The target was a resolvase/invertase-type recombinase catalytic domain-containing protein from Frankia, possibly just one domain of it.

Target sequence: MTTARSAAFGYIAVQHADEAEIEQFHDELMAYAKDHTLAIVEIYVDRRIIPGSLLRPGLDILISSLKEYDSARVLVPTADHLSPADSVRTAILAHLTALRAVVVVTA

Starting minibinder sequence: SEEEKKELREEIKEVYEEILKVLKREKDKDKRDGLKNIIADIFRAAIEGDEEIAKYMLKVMREIENFLKENN

Backbone model:
């Protein structure tokens, strides 16, 4: 039995800094959290992601924040937001799991 | 270069082995086995990847190692 909402982080990555698209993803993550009794700590956004690039400073900050929690959920609209590359996405998922996070795909 | 790739692979193996040593401290068999599988997947991706991917995976492995040492 839980009397408080479980902690969650959101993560969004977009190729173009389309703020309408980001707002839509943000609203989707907020709605998911509300529907599942999750307390959003922060939603991190990486803008202008270059395909194939390994640079995701927003994700790096999210990972640093996760270390302060015994467990948390990481909400993403689709798994491609973590990376479109299979091996990199697998490593990021593994890293998050090692930090005791549960990744949730909301779309 | 060939020398840089060899050094990188040796570093990856060293960090992998250190992570496995730290995991021996974990008493919960299910948690230990789960983390071993996760690290094995990262290790495999590091060895099979090109130099850029291998460097990235090494970074991830070092961060996991540090986290485990601080929390065990």
């Amino acid at each position: 039995m839980t009397t408080a909402r479980s902690a969650a982080f959101g993560y969004i990555a977009v190729q173009h800094a389309d703020e309408a698209e980001i707002e839509q993803f943000h609203d989707e993550l907020m709605a998911y959290a509300k529907d599942h009794t999750l307390a959003i700590v922060e939603i991190y956004v990486d803008r202008r992601i270059i395909p194939g690039s390994l640079l995701r400073p927003g994700l790096d900050i999210l990972i640093s924040s996760l270390k302060e929690y015994d467990s948390a959920r990481v909400l993403v609209p689709t798994a491609d937001h973590l990376s479109p590359a299979d091996s990199v996405r697998t490593a990021i998922l593994a890293h998050l799991t090692a930090l005791r996070a549960v990744v949730v795909v909301t779309a | 270069s060939e020398e840089e790739k060899k050094e990188l692979r040796e570093e990856i193996k060293e960090v992998y082995e250190e992570i496995l040593k730290v995991l021996k401290r974990e008493k919960d068999k299910d948690k230990r086995d789960g983390l071993k599988n996760i690290i094995a997947d990262i290790f495999r991706a590091a060895i099979e990847g090109d130099e850029e991917i291998a460097k990235y995976m090494l970074k991830v492995m070092r961060e996991i190692e540090n986290f485990l040492k601080e929390n065990n």

All structures and outcomes described here are model predictions, and none has been tested in the laboratory.

## Candidate 1: position 49

The first substitution was G to E at position 49 of the binder, and binding was predicted to be stronger than the starting design's. G49, in a loop, had made no steady contact with the target. E49 rested against the target's helical residue S87 and hydrogen-bonded to it. A carboxylate is a good partner for a serine hydroxyl, which probably explains the gain. This candidate became the reference, the best design so far.

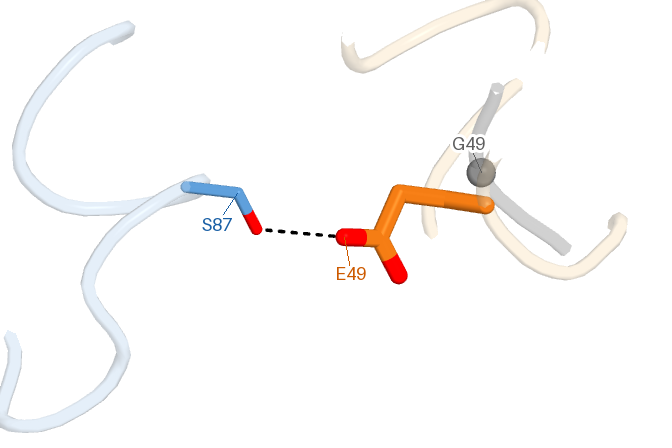
G to E at position 49 beside target S87, with the old residue in gray, the new side chain in orange and the target in blue. The close-ups each come from a single predicted structure, whose polar contacts are dashed; a bond that most other predictions lack is treated as absent in the text.

## Candidate 2: positions 38 and 60

With I to A at position 38 and V to I at position 60, the interface was predicted to bind better. In the binder's second helix, A38 kept the contact with target A94 but gave up T97. In the third helix, the longer I60 still met target H95 and also reached A91. Added nonpolar packing may have helped, though neither substitution was tried alone. Both entered the reference.

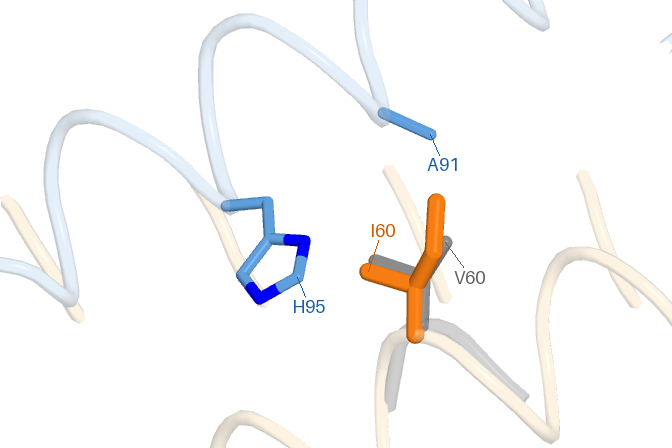
V to I at position 60, with target A91 and H95.

## Candidate 3: position 56

The model suggested that Y to F at position 56 had little effect on recognition of the target. Y56, in the binder's third helix, lay against target L54 and V88. F56 kept those contacts and added I92. The ring, it seemed, did the work on this hydrophobic patch, and the hydroxyl was dispensable. The reference kept Y56.

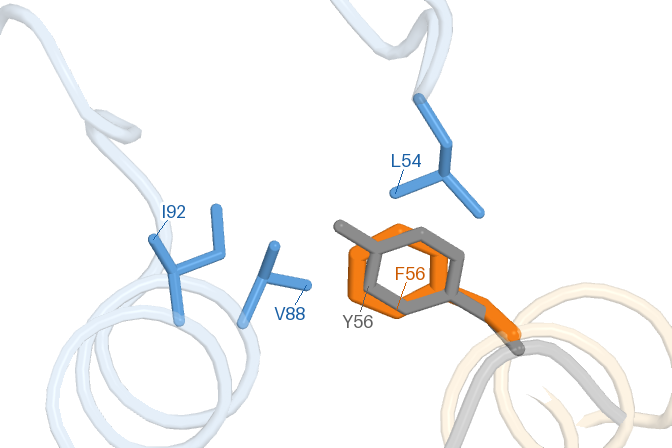
Y to F at position 56, with target L54, V88 and I92.

## Candidate 4: position 31

Taken alone, K to N at position 31 was expected to make the binder hold the target much less tightly than the reference. K31, in the second helix, had no steady target contact, and the variant could not be placed confidently, so contacts did not explain the result. Asparagine favors helices less than lysine does, and one possibility is that the binder's own structure suffered. K31 stayed.

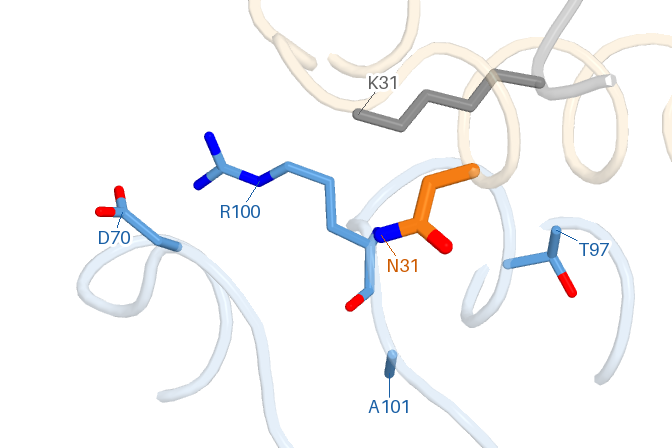
K to N at position 31, overlaid on the earlier design's pose, with target D70, T97, R100 and A101.

## Candidate 5: position 56

The modeled complex suggested that Y to M at position 56 greatly loosened binding. M56 still touched target L54 and V88, while binder K31 now sat near the like-charged target R100. Since phenylalanine had been tolerated, a flexible chain may have been a poor replacement for a broad, rigid ring. Charge repulsion may have added to the cost. The substitution was discarded.

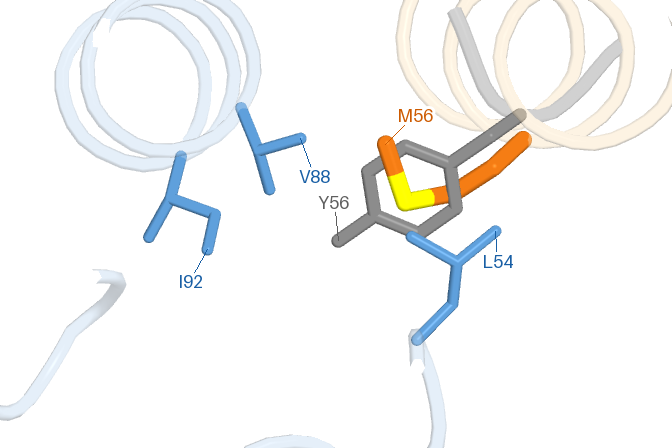
Y to M at position 56, with target L54, V88 and I92.

## Candidate 6: positions 35 and 49

For L to N at position 35 with E to D at position 49, predicted binding was far weaker than the reference's. L35, in the second helix, had packed against target T97 and A98, whereas the polar N35 only grazed T97. D49, a carbon shorter than glutamate, lost the hydrogen bond and hardly reached target S87. Either loss could have mattered, and neither substitution was kept.

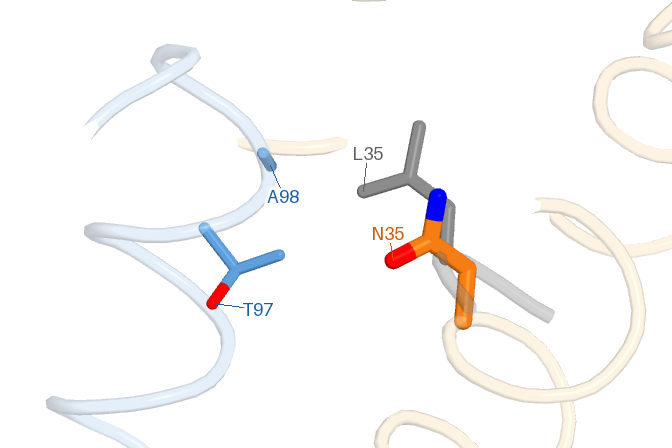
L to N at position 35, with target T97 and A98.

## Candidate 7: position 49

With E to I at position 49, the interface was predicted to bind far worse. No reliable pose emerged, leaving the new contacts unknown. An isoleucine side chain cannot hydrogen-bond to target S87 as E49 did, and its branched shape may also have suited the binder's loop poorly. The reference retained E49.

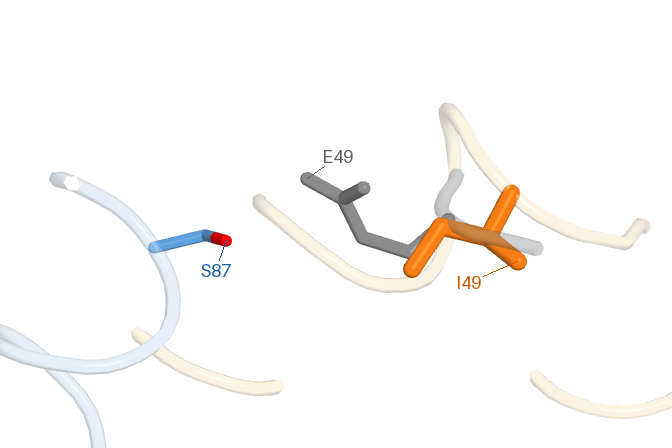
E to I at position 49, overlaid on the earlier design's pose, with target S87.

## Candidate 8: positions 63 and 68

The model suggested that E to R at position 63, together with L to F at position 68, severely hindered recognition. In the reference's third helix, E63 leaned on target H95 and L68 just brushed A98. The variant's placement was uncertain, so the effects of the reversed charge and the bulkier ring could not be traced or separated. Both were dropped.

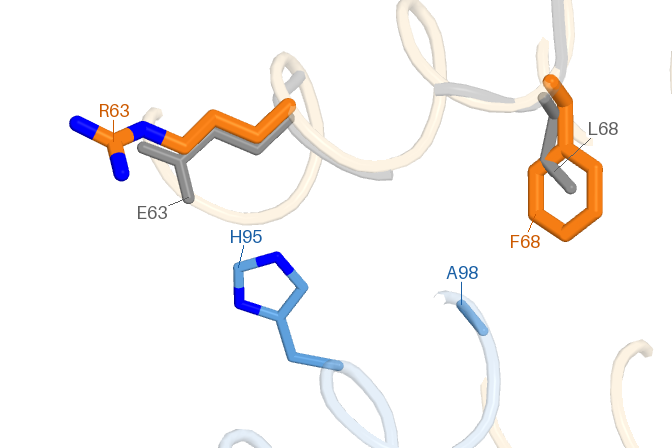
E to R at position 63 and L to F at position 68, overlaid on the earlier design's pose, with target H95 and A98.

## Candidate 9: positions 24 and 39

A binder with K to A at position 24 and I to V at position 39 was expected to hold the target more tightly than the reference. Neither site, in the first and second helices respectively, touched the target steadily before or after. Elsewhere, binder I64 gained contact with target A94, and binder E52 drew away from target L54. The helices may have settled differently, but the contacts offered no firm explanation. Both substitutions were carried forward.

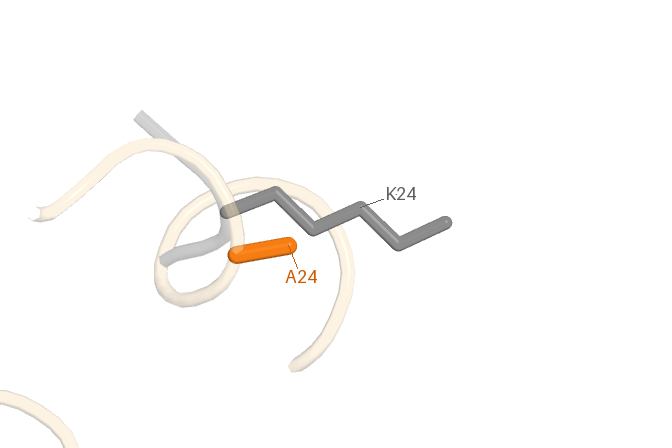
K to A at position 24, with no target residue close enough to be drawn.

## Candidate 10: position 56

On this new reference, the modeled complex suggested that Y to F at position 56 left binding about the same. F56 covered target L54 and V88 as tyrosine had, and binder I60 picked up target I92. As in candidate 3, an added contact did not amount to a predicted gain. The reference was unchanged.

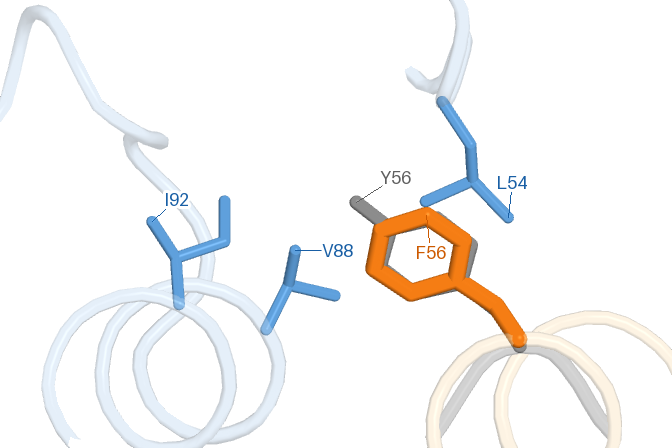
Y to F at position 56, with target L54, V88 and I92.

## Candidate 11: position 67

For F to Y at position 67, binding was expected to be weaker than the reference's. Binder F67, late in the third helix, had packed against the target's K67, A98, L99 and R100. Y67 kept A98 and L99 and hydrogen-bonded to R100, but lost target K67.

Further away, binder E52 and M57 gained contact with target L54 and V88 respectively, while E49 stopped packing against S87. Accommodating the hydroxyl may have shifted the binder, at a cost the new hydrogen bond did not repay. F67 stayed.

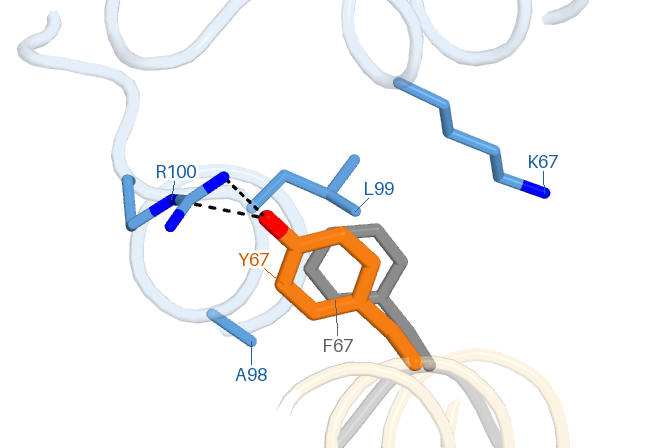
F to Y at binder position 67, with target K67, A98, L99 and R100.

## Candidate 12: positions 52 and 56

With E to I at position 52 and Y to H at position 56, the interface was predicted to bind much worse. I52, like E52, only skimmed target L54. The smaller, more polar H56 kept L54 but lost V88. Binder D41 gained target T90, but binder M57, I64 and F67 lost S87, A94 and A98 respectively. Poorer coverage of the hydrophobic patch was a plausible cause, though I52 may have contributed. Neither was adopted.

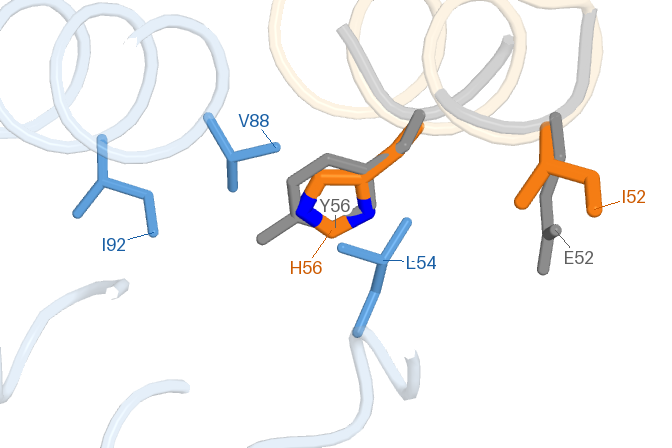
Y to H at position 56 and E to I at position 52, with target L54, V88 and I92.

## Candidate 13: positions 35 and 49

The model suggested that L to E at position 35 with E to R at position 49 strongly impaired recognition. It found no trustworthy pose. The pair put a charge where leucine had met target T97 and A98, and removed the carboxylate that had bonded to S87. Either could have been costly, and the reference stood.

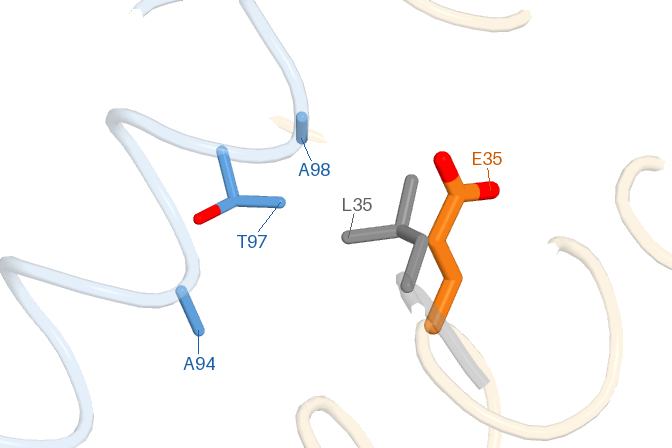
L to E at position 35, with target A94, T97 and A98.

## Candidate 14: positions 56 and 63

A binder with Y to F at position 56 and E to K at position 63 was expected to bind about as tightly as the reference. F56 kept target L54 and V88, and K63 lay against H95 as E63 had. Binder E52 and I60 gained target L54 and I92 respectively.

Because F56 alone had been neutral, position 63 apparently did not need a negative charge, perhaps meeting H95 through its carbon chain. Charge reversal alone was therefore an unlikely explanation for candidate 8. The reference remained as it was.

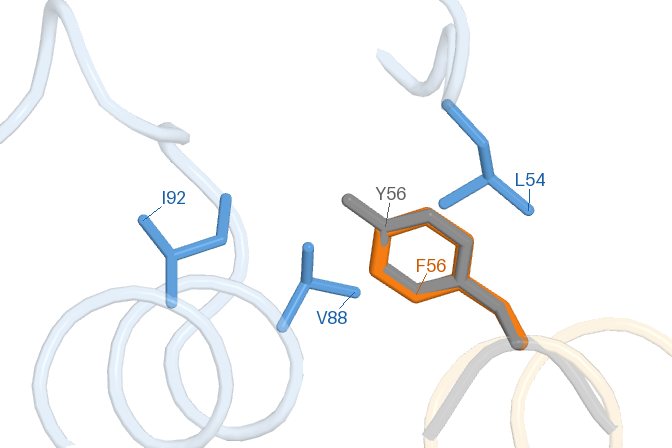
Y to F at position 56, with target L54, V88 and I92.

## Candidate 15: position 35

The modeled complex suggested that L to W at position 35 loosened binding sharply. W35 touched target A98 but no longer T97. Binder M57 gained target V88, but I42 and I64 both lost target A94, and E49 lost its hydrogen bond to S87. The large ring probably pushed the binder out of register, so being hydrophobic was not enough here. L35 was retained.

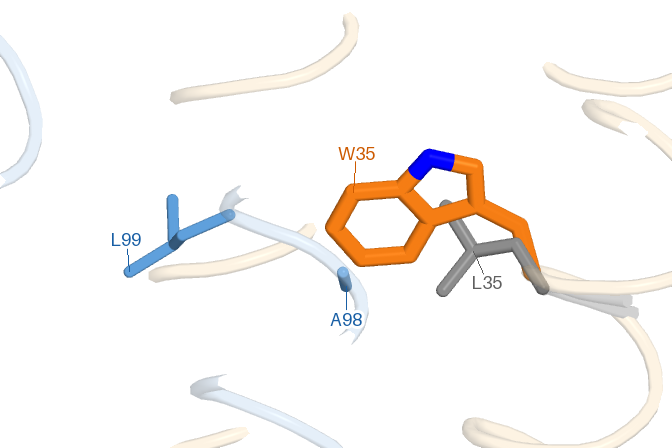
L to W at position 35, with the old binder overlaid on the new pose and target A98 and L99 shown.

## Candidate 16: positions 45 and 60

For A to L at position 45 with I to D at position 60, predicted binding was far weaker than the reference's, and the pose was uncertain. Binder A45, in the second helix, had sat against target S87, and I60 against A91 and H95. Leucine may have crowded the first site, or aspartate may have buried a charge at the second. Both were discarded.

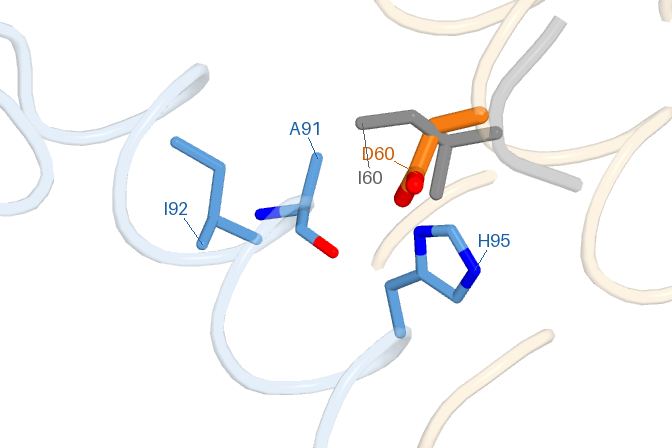
I to D at position 60, with target A91, I92 and H95.

## Candidate 17: positions 41 and 67

With D to P at position 41 and F to M at position 67, the interface was predicted to bind far worse. P41 packed against target T90, which D41 had only brushed, but proline tends to disrupt a helix. M67 kept target A98 and L99 while losing K67 and R100. Binder E52 and M57 gained target L54 and V88, but E49 lost both its packing and its hydrogen bond with S87. A distorted second helix, the missing ring or both could have been responsible. Neither substitution was kept.

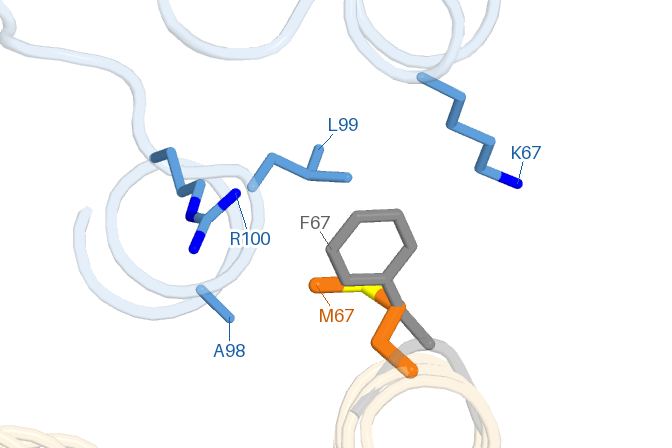
F to M at binder position 67, with target K67, A98, L99 and R100.

## Candidate 18: position 42

The model suggested that I to V at position 42 enhanced recognition. In the binder's second helix, I42 had met target A91 and A94, whereas V42 met T90 and A91. The shorter side chain stayed nonpolar and may have fitted more snugly against these small residues. This candidate became the reference.

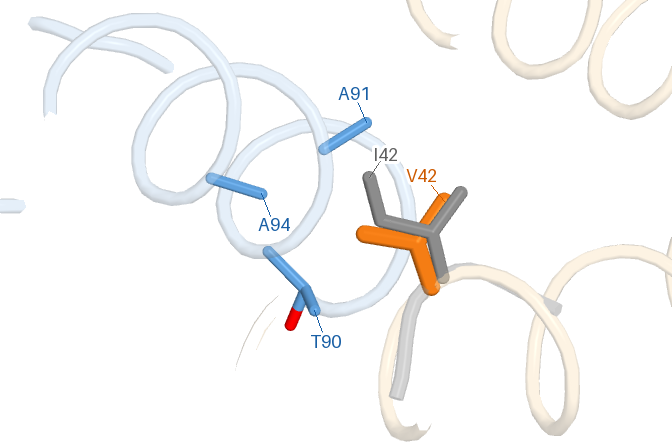
I to V at position 42, with target T90, A91 and A94.

## Candidate 19: positions 35 and 63

A binder with L to W at position 35 and E to Q at position 63 was expected to bind much less tightly than the reference. Without a dependable pose, the fate of L35's contacts with target T97 and A98, and of E63's with H95, was unknown. Tryptophan was the likelier cause, having been very costly alone in candidate 15, though Q63 was never isolated. Neither was adopted.

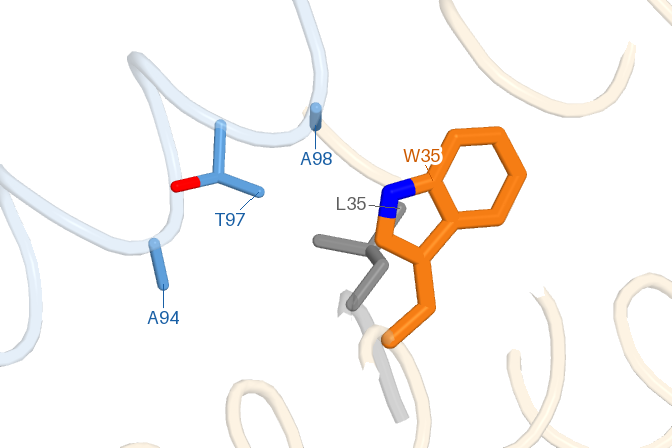
L to W at position 35, with target A94, T97 and A98.

## The resulting design

Candidate 18 was the best overall, with a confidently modeled interface and far better predicted binding than the start. It carried A24, A38, V39, V42, E49 and I60.

Final sequence: SEEEKKELREEIKEVYEEILKVLAREKDKDKRDGLKNAVADVFRAAIEEDEEIAKYMLKIMREIENFLKENN

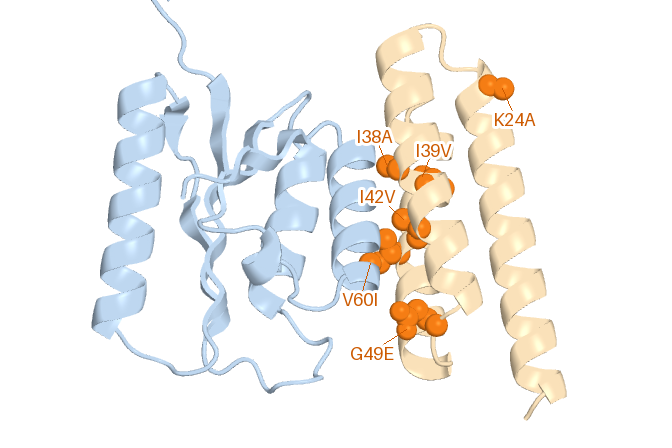
The whole final complex, with the target in pale blue, the binder in pale orange and side chains that differ from the start as orange spheres.

## What the predictions favored

The predictions favored a close, largely nonpolar fit of the binder's second and third helices against the target helix spanning S87 to L99. On the second helix, this meant a medium-sized L35 against target T97 and A98, then compact side chains: A38 against A94, V42 against T90 and A91, and A45 against S87. In the loop, glutamate at binder position 49 supplied the length and chemistry to hydrogen-bond to target S87.

On the third helix, the model preferred tyrosine or phenylalanine at position 56, over target L54 and V88, and phenylalanine at position 67, against target K67, A98 and L99. Between them, the hydrophobic M57, I60 and I64 lined the target helix, although M57 and I64 were never varied. Position 63, beside target H95, appeared to accept either glutamate or lysine.

As single substitutions, the predictions disfavored N31, W35, I49, M56 and Y67 in the binder. Polar or charged residues at positions 35 and 60, D or R at 49, H56, L45, P41 and M67 also looked unfavorable, but appeared only in pairs. Overall, the model favored side chains sized to the target's surface, and an extra contact did not make up for disturbing the rest of the interface.